# Fitting an antibody to an ANTAR domain

The target, an ANTAR domain-containing protein from Aneurinibacillus danicus, offers a mostly helical site where arginines lie among hydrophobic side chains. Such a surface poses a chemical problem: covering nonpolar groups is favorable, but stripping water from the charges beside them is costly.

Target sequence: MDMTKEIHQLKIRLKERKVIDKAKEILAELKNISLAEAYQMLRLKAMSDRQSIETVSRSIVTAYDLIQIEKGKSKNHS

Starting antibody Fv: VH: EVQLVESGGGLVQPGGSLRLSCAASGFTNKYIILDWVRQAPGKGLEWVADVNVSTLSTIYNQRFKGRFTLSVDRSKNTLYLQMNSLRAEDTAVYYCARIDVKTMSLVYWGQGTLVTVSS VL: DIQMTQSPSSLSASVGDRVTITCKASQDIYDDLAWYQQKPGKAPKLLIYSASSLQTGVPSRFSGSGSGTDFTLTISSLQPEDFATYYCQQDFQLPFTFGQGTKVEIK

Structure prediction before any mutation:
């Protein structure tokens, strides 16, 4: 197996794992709950919607990044 | 208390069709996800498909290439598995099971119904 | 699809023995692993959910550990009713997949 292909596959998997972890941290912060409770919320939403937990997580991270861009703009002007 | 009773199993020839039923009781109307899991004789467990009964969203194991279809009759609290173009390798005990919200795991199982696909 | 690999495929043990069964996932599934017990002619029965949580009504001699890709089911003191086949299952993503099973037999 090409070592370059193996490294590429690993980078993809790490990126996906990070999005779930980011979503947990965002939910825990925003809702003032534990990381375990935040993960439970992600699983429940994924199960209810019949979507992957990665898809749910990506939506949360994307929405949070938009909010943080707004905060960054306010911080830069202040 | 949740109870699941499968029926509709039997002997069918290759290429034939069969519809399995799972009569379910003890539901709440929230987060009811029903599954079909099968087990070939002497073999392990294989997930077939599930449905969220509230939304009717279904997911299938791609291994079955569209030969199997779920449907739900809410008025009868019954899940159906329509199996078409049956093959010998579809011979198995078919279990109806339900995910428990607390555990998010398959807590409730029926006793299974045997499907035999043979000439 | 996430492949689940159990070890061993079978084992022989005596009543009172400590039994350990392992399960390896082909990718990180966090703690989203369940263990089931199945006796001949019966439906599977949930023992452990979320890798380490004991299901209601399951004896405390059963325990689960691990996270990520490597998981273990332990029976601390095997009883006559524990001779069965054990399956791990990931419930992290669809399609849900099971290990091939571990048959625990009386020595």
């Amino acid at each position: 197996m090409d070592m370059t292909k193996e490294i590429h596959q690993l980078k993809i998997r790490l990126k996906e794992r990070k999005v779930i972890d980011k979503a947990k941290e965002i939910l825990a912060e925003l809702k003032n709950i534990s990381l375990a409770e935040a993960y439970q919320m992600l699983r429940l939403k994924a199960m209810s919607d019949r979507q992957s937990i990665e898809t749910v997580s990506r939506s949360i991270v994307t929405a949070y990044d938009l909010i943080q861009i707004e905060k960054g703009k306010s911080k830069n002007h202040s | 208390e949740v109870q699941l009773v499968e029926s509709g199993g039997g002997l069918v020839q290759p290429g034939g069709s069969l519809r399995l039923s799972c009569a379910a009781s003890g539901f709440t109307n929230k987060y009811i996800i029903l599954d079909w899991v099968r087990q070939a004789p002497g073999k392990g467990l294989e997930w077939v498909a599930d449905v969220n009964v509230s939304t009717l969203s279904t997911i299938y194991n791609q291994r079955f290439k569209g030969r199997f279809t779920l449907s739900v009759d809410r008025s009868k609290n019954t899940l159906y598995l329509q199996m078409n173009s049956l093959r010998a390798e579809d011979t198995a005990v078919y279990y109806c099971a339900r995910i428990d919200v607390k555990t998010m795991s398959l807590v409730y199982w029926g006793q299974g119904t045997l499907v035999t696909v043979s000439s | 699809d996430i492949q689940m690999t159990q070890s061993p495929s079978s084992l022989s043990a005596s009543v009172g023995d400590r039994v350990t069964i392992t399960c390896k996932a082909s990718q990180d599934i966090y703690d989203d692993l369940a263990w089931y017990q199945q006796k001949p002619g019966k439906a599977p029965k949930l023992l452990i959910y979320s890798a380490s949580s004991l299901q209601t009504g399951v004896p405390s001699r059963f325990s689960g550990s691990g996270s990520g890709t490597d998981f273990t089911l332990t029976i601390s003191s095997l009883q006559p009713e524990d001779f069965a086949t054990y399956y791990c299952q990931q419930d992290f993503q669809l399609p849900f997949t099971f290990g091939q099973g571990t048959k625990v037999e009386i020595k």

All structures and binding changes described here were computed, and none was observed experimentally. Numbering runs sequentially along each chain, and antibody residues are marked heavy or light. Each variant was made from, and compared with, the parent, meaning the best design up to that point. The starting Fv had no reliably modelled binding position.

## The heavy loops and their neighbors

Heavy N52K+S54D+M104L seemed, in the model, to help binding greatly, and this variant became the parent. The antibody now took up a defined position. Heavy K52, in CDR-H2, lay against target S48 and R50, while heavy D54 made no lasting contact. Heavy L104, in CDR-H3, nestled against target R43, L44 and M47, a plausible home for leucine because even arginine has a nonpolar stem. The three changes came together, so none could be credited alone.

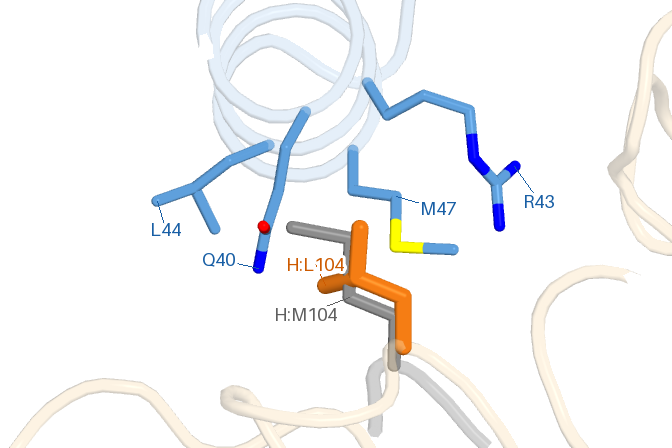
Heavy M104L beside target Q40, R43, L44 and M47, with the old side chain gray, the new one orange and target residues blue. The close-ups each come from a single predicted structure, whose polar contacts are dashed; the description keeps to bonds found in a majority of the models.

The light L94H variant was predicted to bind the target better and became the next parent. The leucine in CDR-L3 had made no consistent contact, and the histidine only grazed target R50. However, heavy S57 gained a backbone hydrogen bond to that arginine, so the benefit may have been indirect.

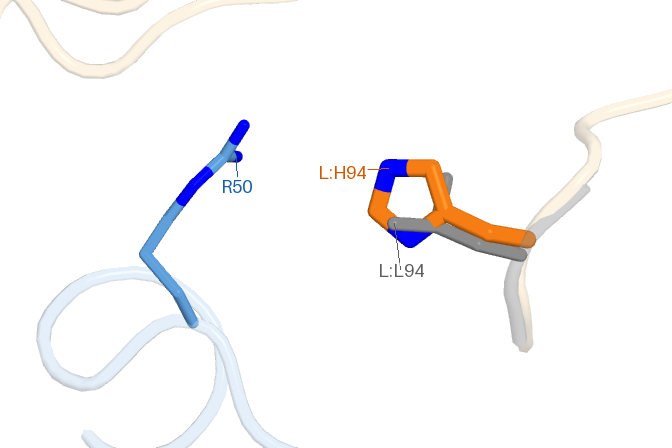
Light L94H near target R50.

With heavy I33V and light D28M+D91N, the antibody was expected to bind about as readily as before, and the parent was kept. The smaller heavy V33 still reached target M47, and neither residue at light 28 engaged the target. Light D91 had formed a salt bridge and a backbone hydrogen bond with target R43, whereas asparagine offered only hydrogen bonding. Either this charge was dispensable or the other changes masked its loss.

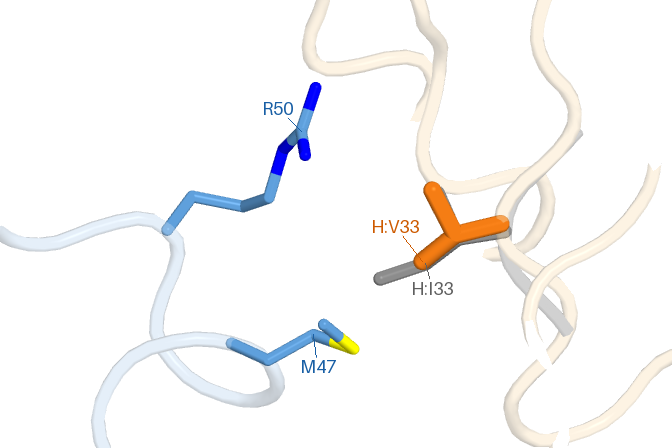
Heavy I33V with target M47 and R50.

Following heavy K52S, modelled binding was much weaker. Serine still met target R50 but no longer reached S48, and heavy S57 lost its backbone hydrogen bond to R50. A new contact between light Y30 and target R17 did not compensate. Lysine's long chain probably helped to seat CDR-H2, despite carrying a positive charge near an arginine.

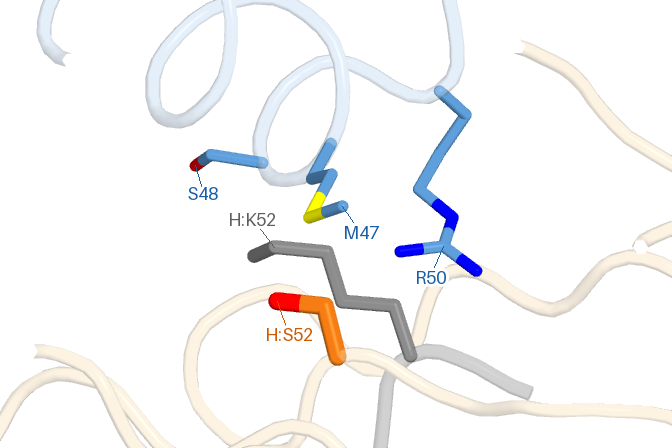
Heavy K52S with target M47, S48 and R50.

## CDR-L1 and the target I20 and Y39 patch

In the presence of heavy I59V and light Y30S+S50P, predicted binding was sharply diminished, and the complex could no longer be placed reliably. In the parent, light Y30 had rested on target I20 and Y39 and hydrogen bonded to D21. Heavy I59 had leaned on target R50, and light S50 had skimmed target Q40 and R43. Lost nonpolar surface or a proline-distorted CDR-L2 could each have contributed.

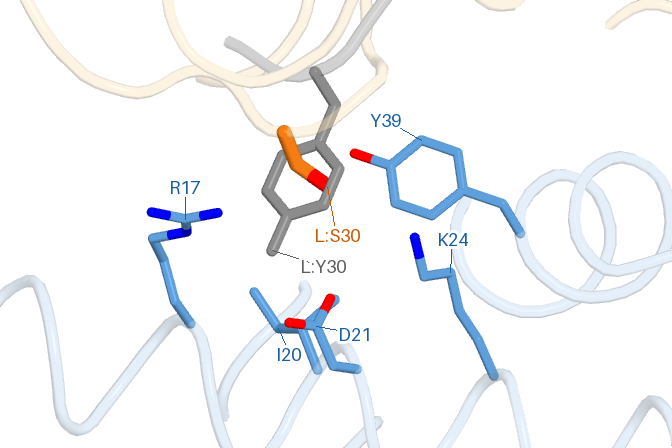
Light Y30S with target R17, I20, D21, K24 and Y39.

Heavy K52W and light D28E+Y30W rendered the antibody far less potent at binding in the model. Heavy W52 kept the lysine's partners, and light E28 stayed clear of the target. Light W30 covered target R17, I20 and Y39 but lacked the hydrogen bond to D21. Meanwhile, heavy Y31 left target S48 and light F92 left target I20, suggesting that the bulky rings disturbed their neighbors' fit.

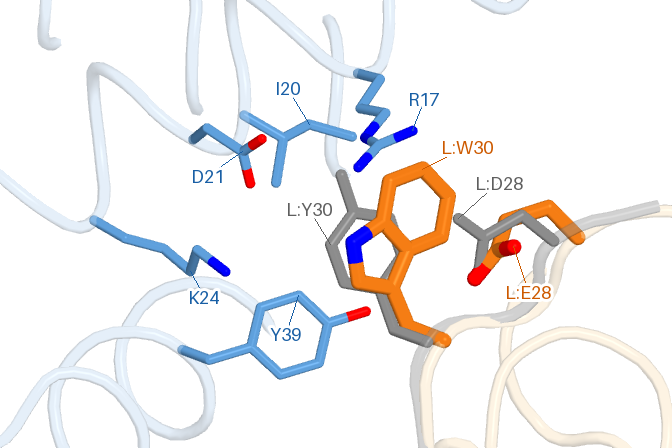
Light D28E+Y30W with target R17, I20, D21, K24 and Y39.

Light Y30A+F92I seemed to hurt computed binding badly. Light F92, in CDR-L3, had lain against target I20 and I53, so both original rings had helped to cover I20. Their replacements merely brushed target Y39. Although alanine and isoleucine are hydrophobic, they apparently lacked the reach to cover the patch from these positions.

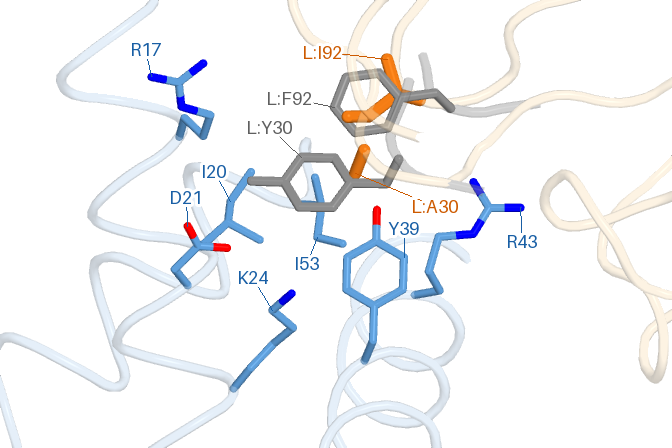
Light Y30A+F92I with target R17, I20, D21, K24, Y39, R43 and I53.

## The rim and core of the interface

The heavy Y31V variant was predicted to bind about as well as the parent and was not carried forward. The CDR-H1 tyrosine had touched target S48, while valine made no persistent contact. A ring resting against a small polar residue presumably contributed little.

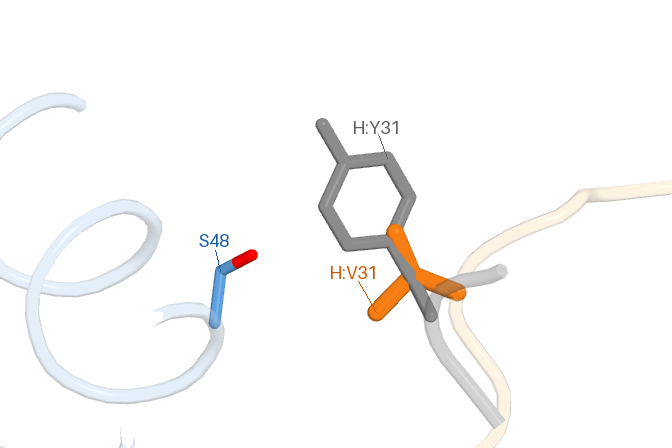
Heavy Y31V near target S48.

With heavy D50Y+I59D, the antibody was expected to bind far less readily, and no dependable complex emerged. Heavy D50 had held target R50 through a salt bridge and a backbone hydrogen bond, with heavy I59 lying alongside the same arginine. The variant removed both the original charge partner and this nonpolar support, and an acid at heavy 59 did not rescue it.

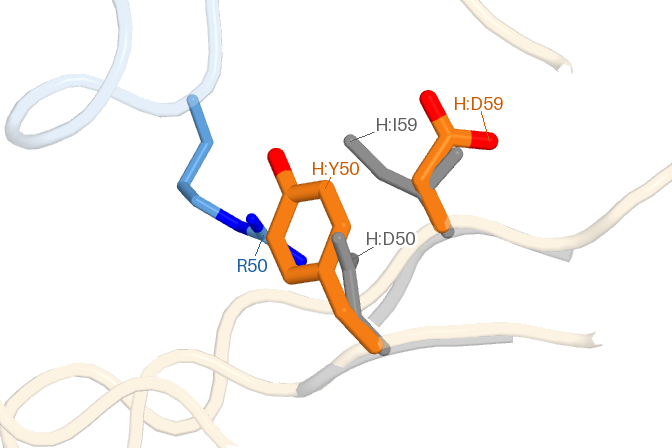
Heavy D50Y+I59D, overlaid on the parent's pose, with target R50.

Following heavy L104I and light Y30W+D31E, modelled binding was weaker. Heavy I104 preserved the leucine's contacts and added a backbone hydrogen bond to target R43, while light D91 lost its own. Light W30 spread across target E16, R17, I20 and Y39 without bonding to D21, and light E31 remained peripheral. Heavy S57 also stopped resting against target R50. Broader coverage thus did not ensure a better fit, although no single change could be blamed.

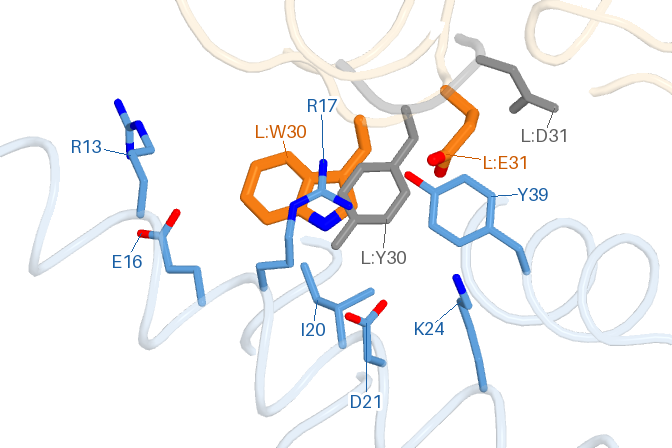
Light Y30W+D31E with target R13, E16, R17, I20, D21, K24 and Y39.

## Around target R50 and R43

In the presence of heavy S57E, computed binding appeared diminished. Glutamate retained serine's backbone hydrogen bond and close contact with target R50, and light Y30 gained contact with target R17, so the contacts did not explain the decline. Notably, the added acid formed no salt bridge with the arginine.

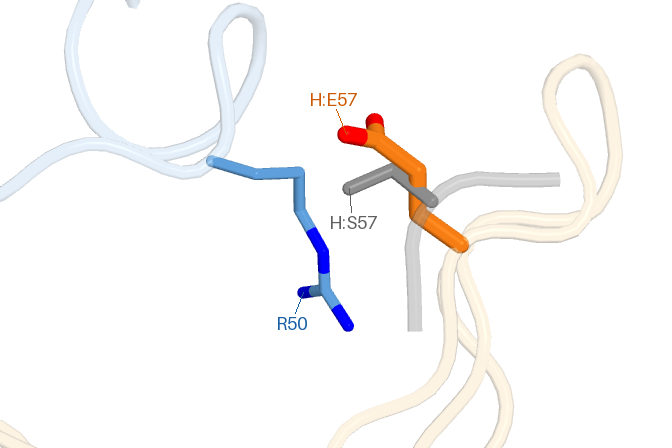
Heavy S57E beside target R50.

Light D32W rendered the antibody less potent at binding, by prediction. This CDR-L1 aspartate had formed a salt bridge with target R43 and a hydrogen bond with target Y39. Tryptophan kept a bond to Y39 and lay against target R43 and I53, but could not pair with the charge. Nearby, light D91 lost its backbone bond to R43 and light Y30 slipped off Y39. New hydrogen bonds from heavy K52 and light D31 did not make up the difference, which suggested that the salt bridge mattered more.

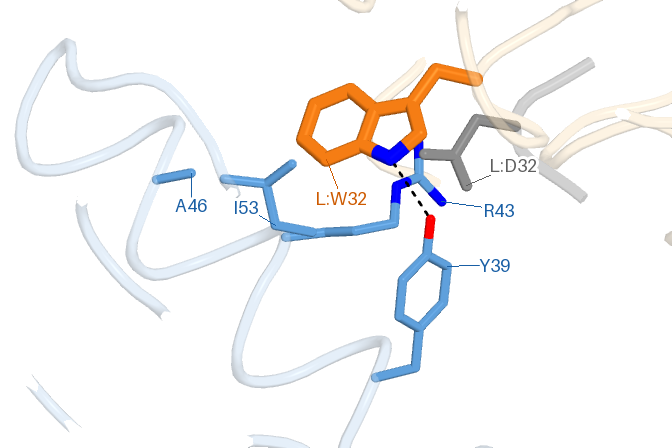
Light D32W with target Y39, R43, A46 and I53.

Heavy D50S seemed to hurt predicted binding severely, leaving the antibody without a settled position. Serine can hydrogen bond but cannot offer target R50 a countercharge. As a lone change, it showed how strongly the modelled complex depended on this aspartate.

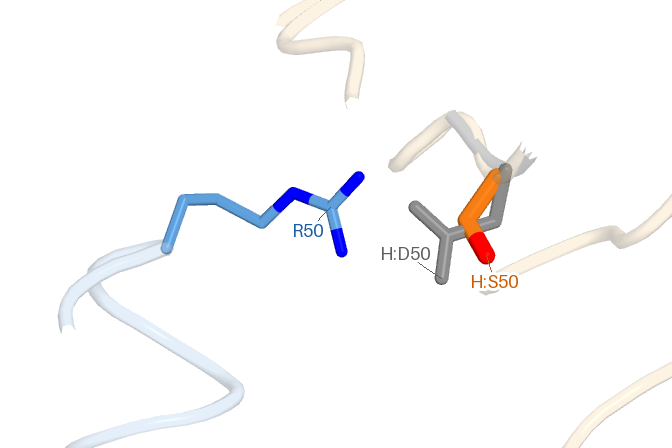
Heavy D50S, overlaid on the parent's pose, with target R50.

The heavy D50E+S57D variant was predicted to bind far worse, again with no credible placement. Both original residues had made backbone hydrogen bonds with target R50. Glutamate preserved the charge at heavy 50 but added a methylene, which may have misplaced the carboxylate. The extra acid at heavy 57, possibly repelled by target D49, could also have been responsible.

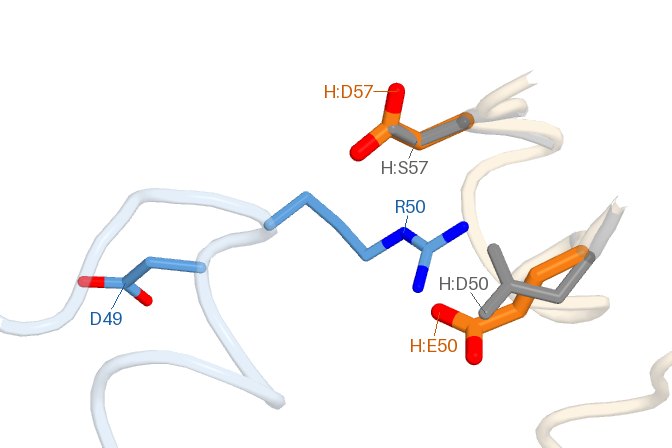
Heavy D50E+S57D, overlaid on the parent's pose, with target D49 and R50.

## The flanks in CDR-L1 and CDR-H2

With light Y30D, the antibody was expected to bind much less readily, and its position became uncertain. A short, charged side chain had replaced the ring that covered target I20 and Y39. It probably left that patch exposed, and it may have repelled target D21, the tyrosine's former hydrogen-bond partner.

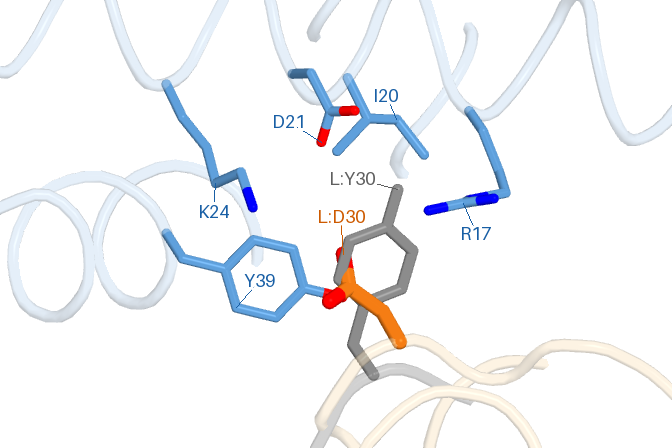
Light Y30D with target R17, I20, D21, K24 and Y39.

Following heavy S57Q+I59Y and light Q93R, modelled binding was weaker. Heavy Y59 added a hydrogen bond to the backbone of target R50, and light R93 exchanged a faint contact with target E54 for a salt bridge to E16. Heavy Q57 still touched target R50 but lost the backbone hydrogen bond. As with glutamate, a longer side chain at heavy 57 may have fitted poorly.

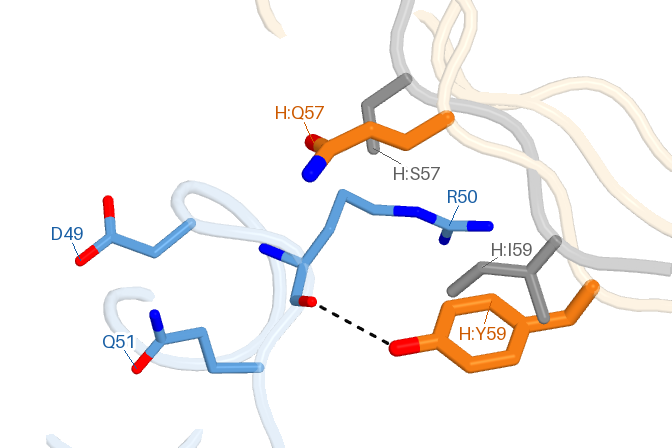
Heavy S57Q+I59Y with target D49, R50 and Q51.

In the presence of heavy T58E and light Y30I, predicted binding appeared enhanced, and both changes were kept. Heavy E58, like the threonine, only grazed target R50. Light I30 gave up the hydrogen bond to target D21 but retained I20 and Y39 and also reached R17, while light Q27 gained contact with target R13. A compact hydrophobe may have suited this patch, though the acid at heavy 58 could also have helped by attracting the basic surface.

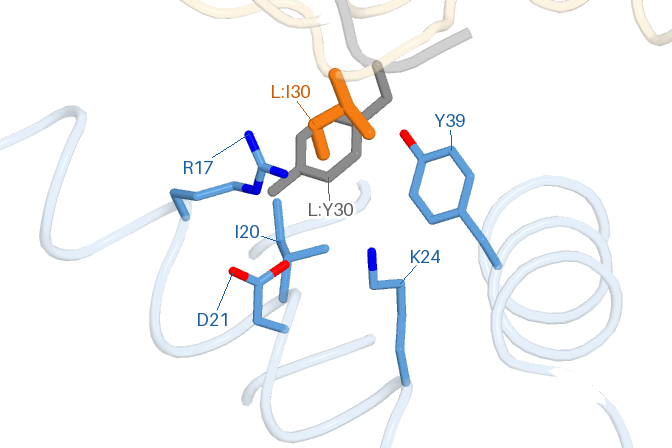
Light Y30I with target R17, I20, D21, K24 and Y39.

## What the target asks of a binder

That variant was the best overall, with a confidently modelled interface and far better predicted binding than the start. It carried heavy N52K+S54D+T58E+M104L and light Y30I+L94H.

Final Fv: VH: EVQLVESGGGLVQPGGSLRLSCAASGFTNKYIILDWVRQAPGKGLEWVADVKVDTLSEIYNQRFKGRFTLSVDRSKNTLYLQMNSLRAEDTAVYYCARIDVKTLSLVYWGQGTLVTVSS VL: DIQMTQSPSSLSASVGDRVTITCKASQDIIDDLAWYQQKPGKAPKLLIYSASSLQTGVPSRFSGSGSGTDFTLTISSLQPEDFATYYCQQDFQHPFTFGQGTKVEIK

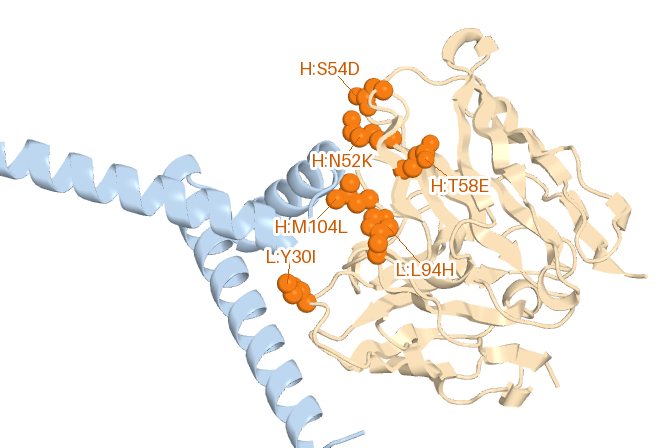
The whole final complex, with the target pale blue, the antibody pale orange and side chains that differ from the start as orange spheres.

The predictions favored well-placed aspartates against the target's arginines, above all heavy D50 for R50 and light D32 for R43. Light D91 also paired with target R43 but seemed more replaceable, and light D28 paired with target R17 in the final model. Around target R50, they favored a long lysine at heavy 52 and a small serine at heavy 57, supported by heavy I59 and light H94.

The nonpolar patches were best served by heavy L104 against target L44 and M47, and by light I30 and F92 around target I20, Y39 and I53. Light 30 appeared to need substantial hydrophobic surface more than a hydrogen bond, whereas heavy 31 tolerated losing its ring.

The predictions argued against replacing heavy D50 or light D32, lengthening heavy 57, or putting a small or acidic residue at light 30. Every variant that introduced tryptophan also fared worse. Added charge or bulk was no substitute for a side chain that fitted its place.